The target is a lysozyme inhibitor LprI N-terminal domain-containing protein from Alteromonadaceae.

Target sequence: MLLLAPLASQAAPSAKDIETSCKNASTRSVTYSMCLDEKLKTTQTSYDAWIQSREIELEKVAKDTGRESIIYEFKKSNDFYKQFIESQCRRVFFENQSKGNAADRYRVCKIRQMLSRIEQMEQEAE

Starting minibinder: MDEEEIERLSRRNRQFFRRMMRAFESDDPGELRKDLREFAREFHDRRMRRLFGLLRQVFRTPDPSAKRIARRLLRLLRRELADQ

Predicted complex (target, then binder):
């Protein structure tokens, strides 16, 4: 018997879900930090792809309407968001440096911020 | 769904797009990369080249979360084909 679940109801994993997954999956050969690093790489790929997919779409709109500010402001906001991610997550790193897990908290911070931006772009692309 | 929009494509583009969608749904990354390479030889437009590059990059990513962005990229590809 096939149980049907609507694909649209499946939410993207949160940063907390990713943390839990990596803690549950860690072994001596694949540590928590290694798991987070791989999840960060995957999240970075999705984040970059979302930005570029929106650029492709908005470049067409800007060309069709003659309103170049549409794409200019999108690119500008993404540049600021990238700077914010690095600044915020470096703050998290240094805030936790004495606790021995600062690099992992940095990774989670970046994952969280990129997932948040992906959600924004997904809603705006509607 | 996207069926009406797919039907508006030229016969050649519709057949190719449906082949790519079947490869994506079967979760066969080797067949999908083969289809993307074959299709890329036929389209030289800058936006199409960017879409193919993104699809190849995303399909190299083994994480299930990549399927969401892959589906979006396929929808954009279909829209660009409709503008041909």
């Amino acid at each position: 018997m096939l149980l049907l679940a609507p694909l649209a109801s499946q939410a993207a994993p949160s940063a907390k879900d990713i943390e839990t997954s990596c803690k549950n999956a860690s072994t001596r050969s694949v540590t928590y930090s290694m798991c987070l690093d791989e999840k960060l790489k995957t999240t970075q790929t999705s984040y970059d792809a979302w930005i570029q997919s929106r650029e492709i779409e908005l470049e067409k709109v800007a060309k069709d309407t003659g309103r170049e500010s549409i794409i200019y402001e999108f690119k500008k906001s993404n540049d600021f968001y990238k700077q914010f991610i690095e600044s915020q997550c470096r703050r998290v790193f240094f805030e936790n440096q004495s606790k021995g897990n600062a690099a992992d908290r940095y990774r989670v911070c970046k994952i969280r911020q990129m997932l948040s931006r992906i959600e924004q772009m997904e809603q705006e692309a509607e | 769904m996207d069926e009406e929009e797919i039907e508006r494509l030229s016969r050649r583009n519709r057949q190719f797009f449906r082949r790519m969608m079947r490869a994506f749904e079967s979760d066969d990354p080797g067949e999908l990369r083969k289809d993307l390479r074959e299709f890329a030889r036929e389209f030289h437009d800058r936006r199409m080249r960017r879409l193919f590059g993104l699809l190849r990059q995303v399909f190299r990513t083994p994480d299930p979360s990549a399927k969401r962005i892959a589906r979006r990229l396929l929808r954009l590809l279909r829209r660009e084909l409709a503008d041909q």

All structures and binding outcomes described here are computed predictions, not measurements.

## Step 1: R47M+L54I+R68I

In the starting design, our first reference, binder Arg47 rests on target Ile56 near Lys60, Leu54 lies against target Ala49 and Gln52, and Arg68 forms a salt bridge with target Glu122. Replacing all three is predicted to weaken binding greatly. No reliable pose emerges, and the lost salt bridge is only one possible cause.

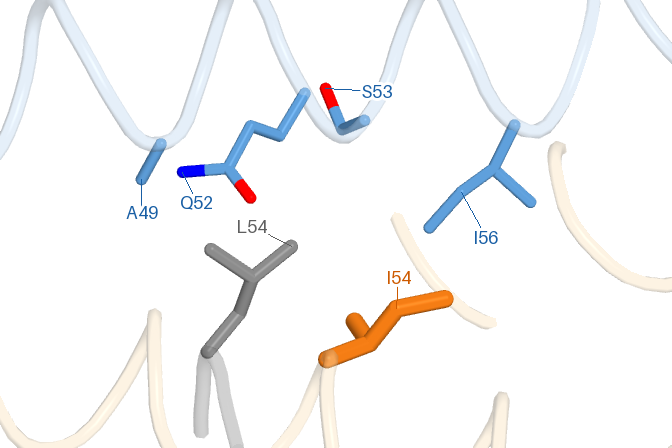
L54I overlaid on the reference pose near target Ala49, Gln52 and Ile56, with the old side chain gray, the new one orange and target residues blue. Each close-up shows one of several predicted models, with close polar atoms joined by dashes; the text counts only contacts that most of the models share.

## Step 2: L51I+I69A

Binder Leu51 touches target Ile56, while Ile69 sits on target Ala49 and Trp50. The variant ranks worse. The pose shifts, Ile51 only grazes Ile56, and Ala69 keeps the same partners with a smaller side chain. Looser hydrophobic packing at either site may be responsible.

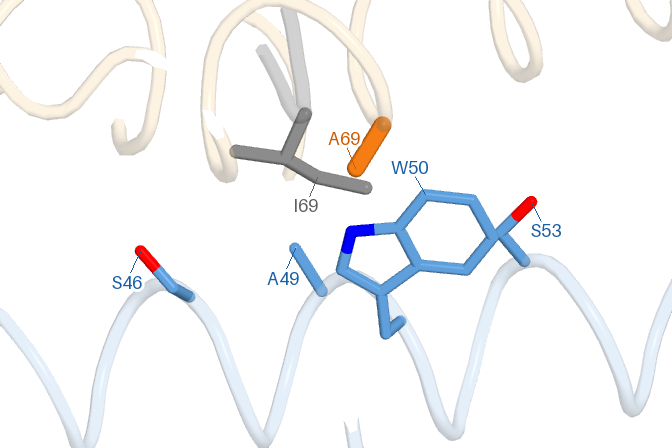
I69A beside target Ala49 and Trp50.

## Step 3: R47S

This replacement shortens binder Arg47, which leans on target Ile56 but approaches the like-charged Lys60. The modelled interaction gets weaker. Ser47 makes no lasting contact, and binder Asp63 loses its salt bridge to target Lys39. Arginine's packing apparently outweighs any repulsion.

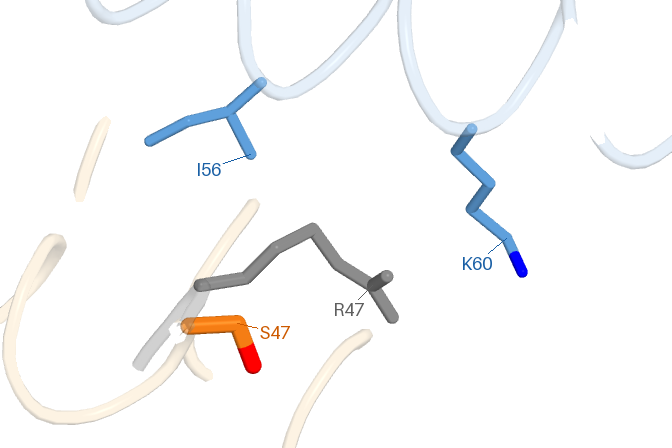
R47S with target Ile56 and Lys60.

## Step 4: R47K+A66S+R72I

Binder Arg47 contacts target Ile56, and Ala66 brushes target Ser46. Arg72 lies on target Trp50, hydrogen-bonds to Ser53 and pairs with Glu57, close to Arg54. The variant comes out far behind in the prediction, with no dependable pose. Isoleucine cannot make Arg72's polar bonds, though the other replacements may contribute.

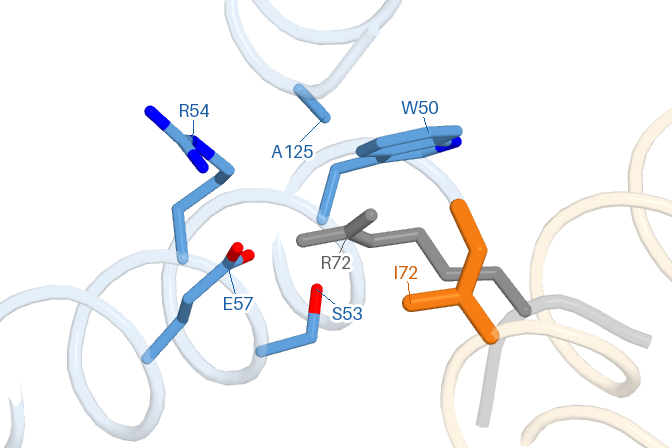
R72I near target Trp50, Ser53, Arg54 and Glu57.

## Step 5: R46Y+R50H

Binder Arg46 has no regular partner, whereas Arg50 touches target Ile56 and forms salt bridges with Glu55 and Glu59. The modelled interface deteriorates sharply, and the binder's placement becomes uncertain. Histidine, shorter and mostly neutral, is probably a poor partner for those glutamates, but its effect is not separated from the tyrosine's.

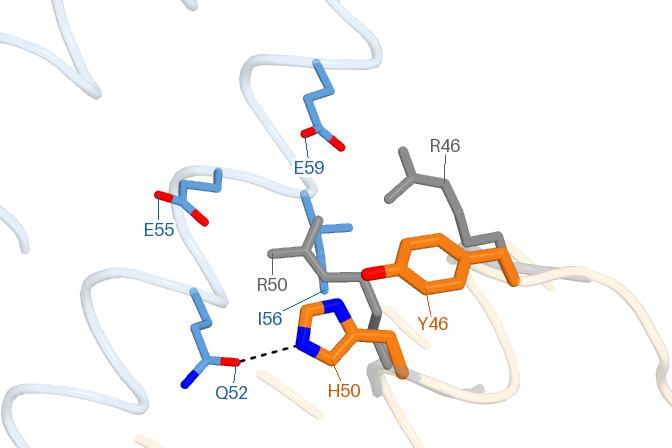
R50H and R46Y near target Glu55, Ile56 and Glu59.

## Step 6: L51V+L54V

Both binder leucines lie against a target helix, Leu51 at Ile56 and Leu54 at Ala49 and Gln52. The valine pair ranks worse and yields no trustworthy pose. Valine has less reach and is less favorable in a helix, and either property could matter.

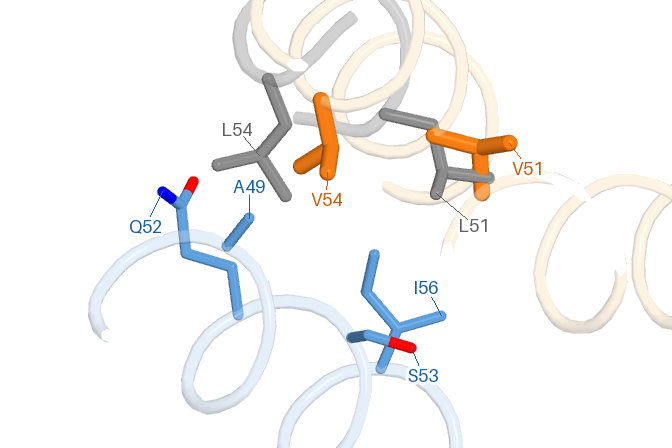
L54V and L51V facing target Ala49, Gln52 and Ile56.

## Step 7: M48I+G53R+S65H

Binder Met48 and Gly53 have no consistent target contact, and Ser65 just skims target Thr42 and Ser46. The modelled interface improves, making this variant the reference.

Ile48 and Arg53 still have no steady partner, but His65 settles against target Ala12, Pro13 and Leu115 and hydrogen-bonds to the Pro13 backbone. Nearby, binder Pro64 meets target Pro13, and the Ala66 backbone bonds to target Ser46, while the Asp63 salt bridge disappears. Histidine's combination of a flat ring and polar nitrogens is the likeliest source of the gain, although three residues change together.

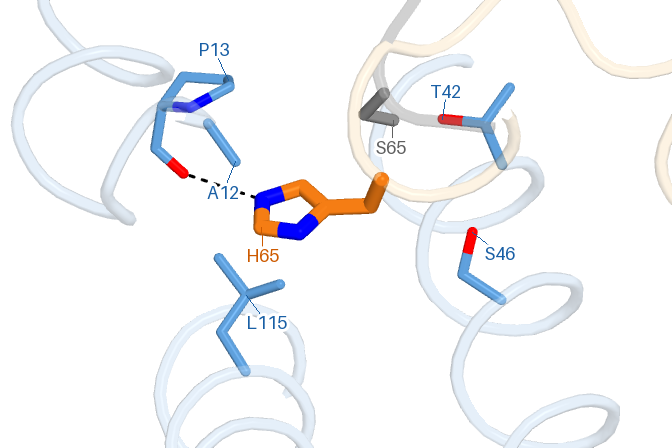
S65H among target Ala12, Pro13, Ser46 and Leu115.

## Step 8: L51P+R71A+R79K

Binder Leu51 rests on target Ile56, Arg71 has no steady partner, and Arg79 now only grazes target Glu57. These replacements are predicted to weaken binding severely. Pro51 still touches Ile56 and Ala71 reaches target Leu4, but Lys79 makes no lasting contact and binder His65 loses its hold on target Pro13. Proline may distort the binder's fourth helix, since it lacks the backbone hydrogen that helices rely on.

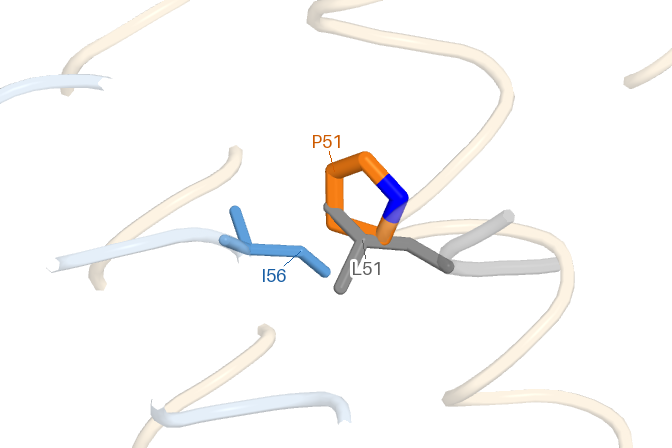
L51P next to target Ile56.

## Step 9: L54F+D63G+R71E

Binder Leu54 contacts target Ala49 and Gln52, Asp63 touches target Thr42, and Arg71 remains unpartnered. The variant ranks much worse. Phe54 adds target Asp48 to its neighbors, but neither Gly63 nor Glu71 engages the target, and the bond from binder Ala66 to target Ser46 is lost. Glycine may loosen the loop leading into the binder's fifth helix, though the other replacements could share the blame.

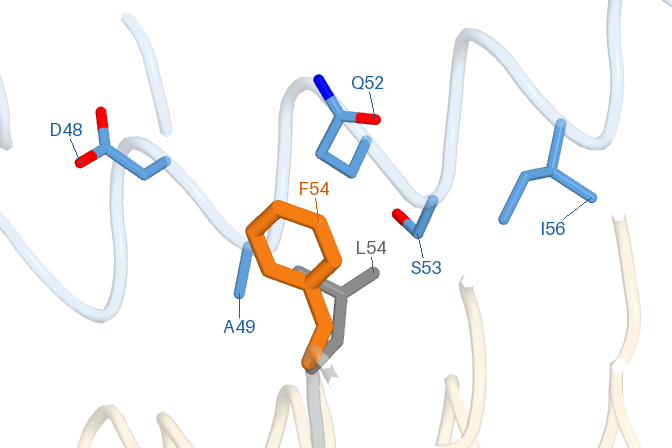
L54F against target Asp48, Ala49 and Gln52.

## Step 10: H65F

Binder His65 nestles against target Ala12, Pro13 and Leu115, bonding to the Pro13 backbone. With phenylalanine there, the modelled interaction gets weaker. The new ring keeps those neighbors and adds target Ile118, but cannot form the hydrogen bond. Binder Pro64 and Ala66 also lose their contacts, and new polar links elsewhere do not compensate. This suggests that histidine's polarity matters as well as its shape.

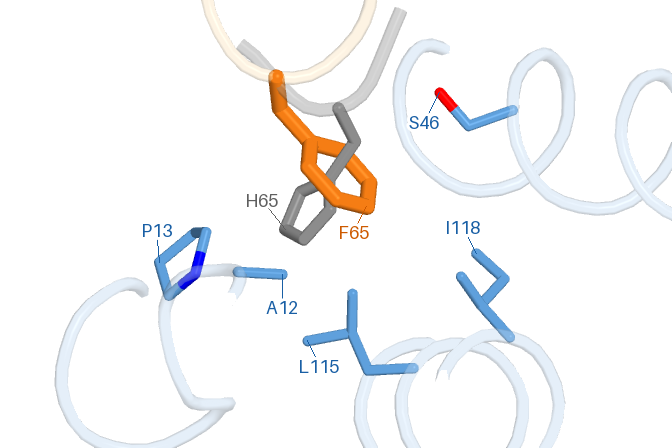
H65F with target Ala12, Pro13, Leu115 and Ile118.

## Step 11: D45N

Binder Asp45 sits in a loop without a steady target partner. The prediction is essentially unchanged, and the reference stays. Asn45 is equally unengaged, so this charge seems to matter little.

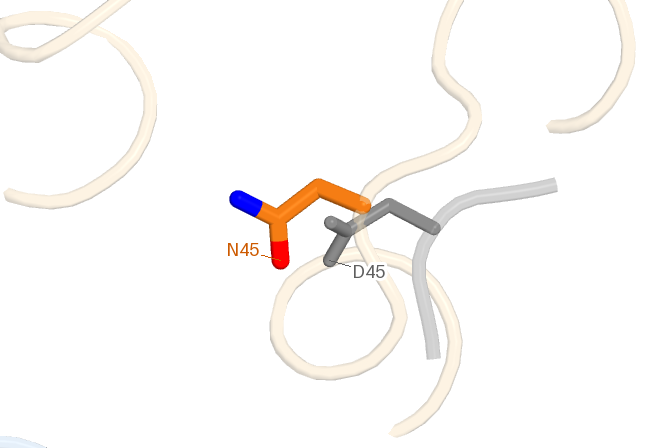
D45N, with no target residue close enough to draw.

## Step 12: R53N+L73R

Binder Arg53 makes no regular target contact, and Leu73 lightly touches target Ser53. The pair comes out far behind in the prediction, without a reliable pose. The old contacts do little to explain this. A charge at position 73 might disturb the binder's own packing, or asparagine might destabilize its helix.

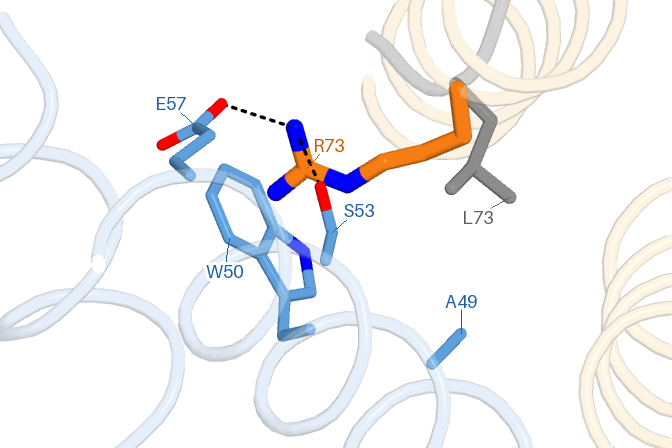
L73R near target Ala49, Trp50, Ser53 and Glu57.

## Step 13: H65A+R68M+R71E

Binder His65 holds target Ala12, Pro13 and Leu115, Arg68 touches target Ala12 and pairs with Glu122, and Arg71 has no stable partner. The modelled interface deteriorates greatly. Ala65 only brushes target Pro13 and Ser46, Met68 keeps Ala12 but loses the salt bridge, and Glu71 grazes target Leu7. Giving up two neighboring anchors at once plausibly explains the drop.

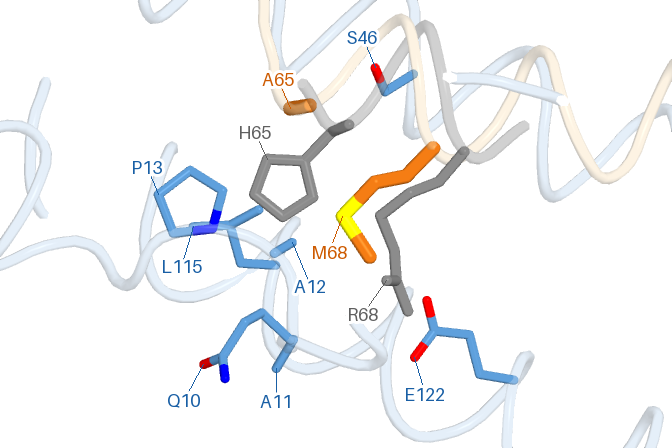
H65A and R68M near target Ala12, Pro13, Leu115 and Glu122.

## Step 14: P64E+L73F

Binder Pro64 lies on target Pro13, and Leu73 has only a glancing contact with target Ser53. This variant comes out ahead in the prediction and becomes the reference.

The pose shifts. Glu64 lies along target Gln10, Ala11 and Ala12, while Phe73 has no steady target contact. Binder Met21, Phe24 and Asp27 pick up target Leu4, Leu3 and Met1, respectively, as binder Arg50 leaves target Glu55, Ile56 and Glu59. Broader contact with the target's N-terminal loop seems to repay that loss, but neither replacement can be credited alone.

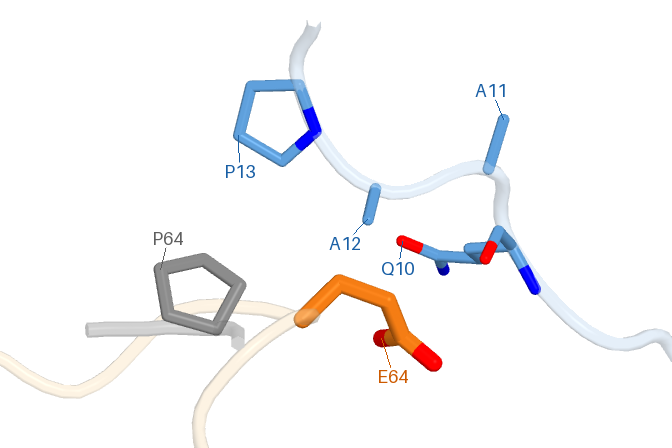
P64E alongside target Gln10, Ala11, Ala12 and Pro13.

## Step 15: E42R

Binder Glu42, in the third helix, has no lasting target contact. Reversing its charge ranks worse. Arg42 makes no such contact either, so the interface offers no direct explanation. Altered electrostatics in an already arginine-rich binder is one possibility.

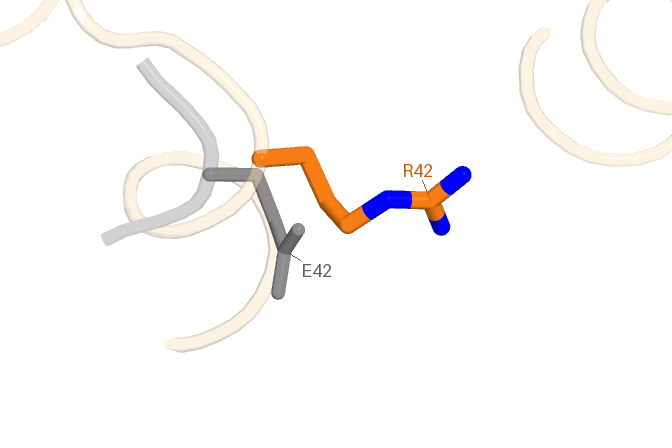
E42R, with no target residue near enough to show.

## Step 16: R72H

Binder Arg72 now rests on target Trp50 and Ala125 and pairs with Glu57, still close to the positive Arg54. Histidine here is predicted to strengthen binding, and the variant becomes the reference.

His72 stays on Trp50 and hydrogen-bonds to both Ser53 and Glu57, although binder Asp27 and Phe59 lose contacts with target Met1 and Leu3. Histidine probably eases the repulsion from Arg54 while keeping polar bonds, which the isoleucine of step 4 could not provide.

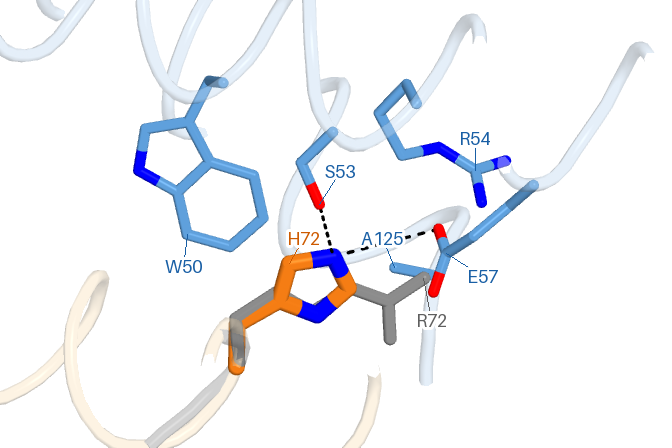
R72H among target Trp50, Ser53, Arg54 and Glu57.

## Step 17: M21V

Binder Met21 by now only skims target Leu4. The variant ranks about the same and is not carried forward. Val21 brushes target Leu3 instead, apparently trading one marginal contact for another.

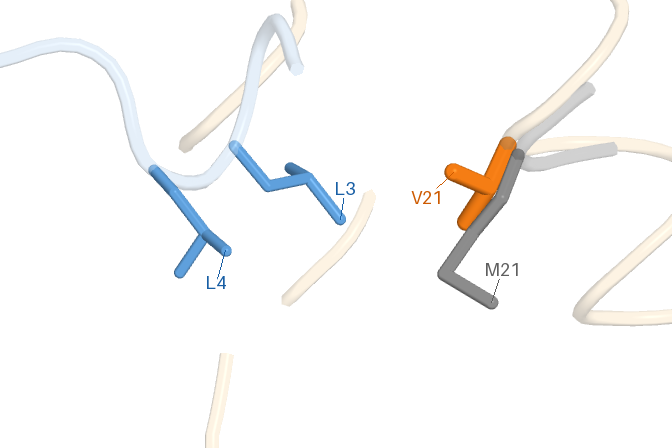
M21V near target Leu3 and Leu4.

## What the predictions favor

The best design is the reference from step 16, carrying M48I+G53R+P64E+S65H+R72H+L73F. It ranks far better than the start, and its interface is confidently predicted.

Final minibinder: MDEEEIERLSRRNRQFFRRMMRAFESDDPGELRKDLREFAREFHDRRIRRLFRLLRQVFRTPDEHAKRIARHFLRLLRRELADQ

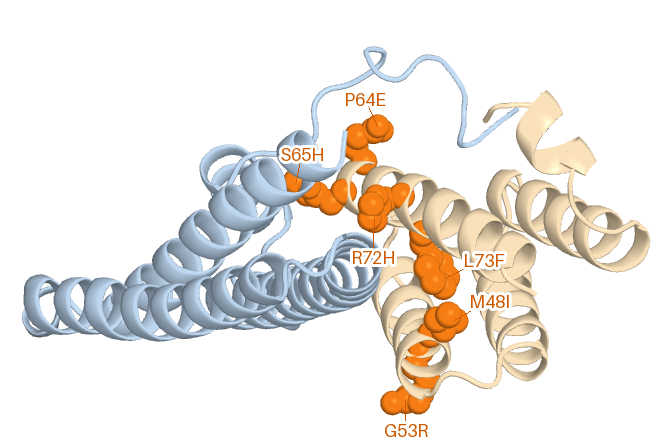
The final complex, with the target pale blue, the binder pale orange and side chains that differ from the start as orange spheres.

The predictions favor a hydrophobic strip against the target helix running from Thr45 to Ile56, supplied by binder Leu51, Leu54, Val58, Ile69 and Leu76. Beside it, they favor rings that can hydrogen-bond: His65 at target Pro13 and Leu115, and His72 at target Trp50, Ser53 and Glu57. These two have the clearest support from single replacements, along with the long Arg47 side chain over target Ile56.

Salt bridges border the modelled interface, joining binder Arg47, Arg68, Arg79 and Asp83 to target Glu59, Glu122, Glu57 and Lys60, respectively. The target's N-terminal loop adds further surface, met by binder Phe24, Glu25, Glu64 and Arg71.

The predictions argue against serine at binder position 47, a purely hydrophobic ring at 65, and arginine at 42 or, near target Arg54, at 72. With less certainty, because these replacements came in groups, they also discourage shrinking or reshaping the hydrophobic strip, removing the charge at 68, and introducing proline at 51, glycine at 63 or arginine at 73.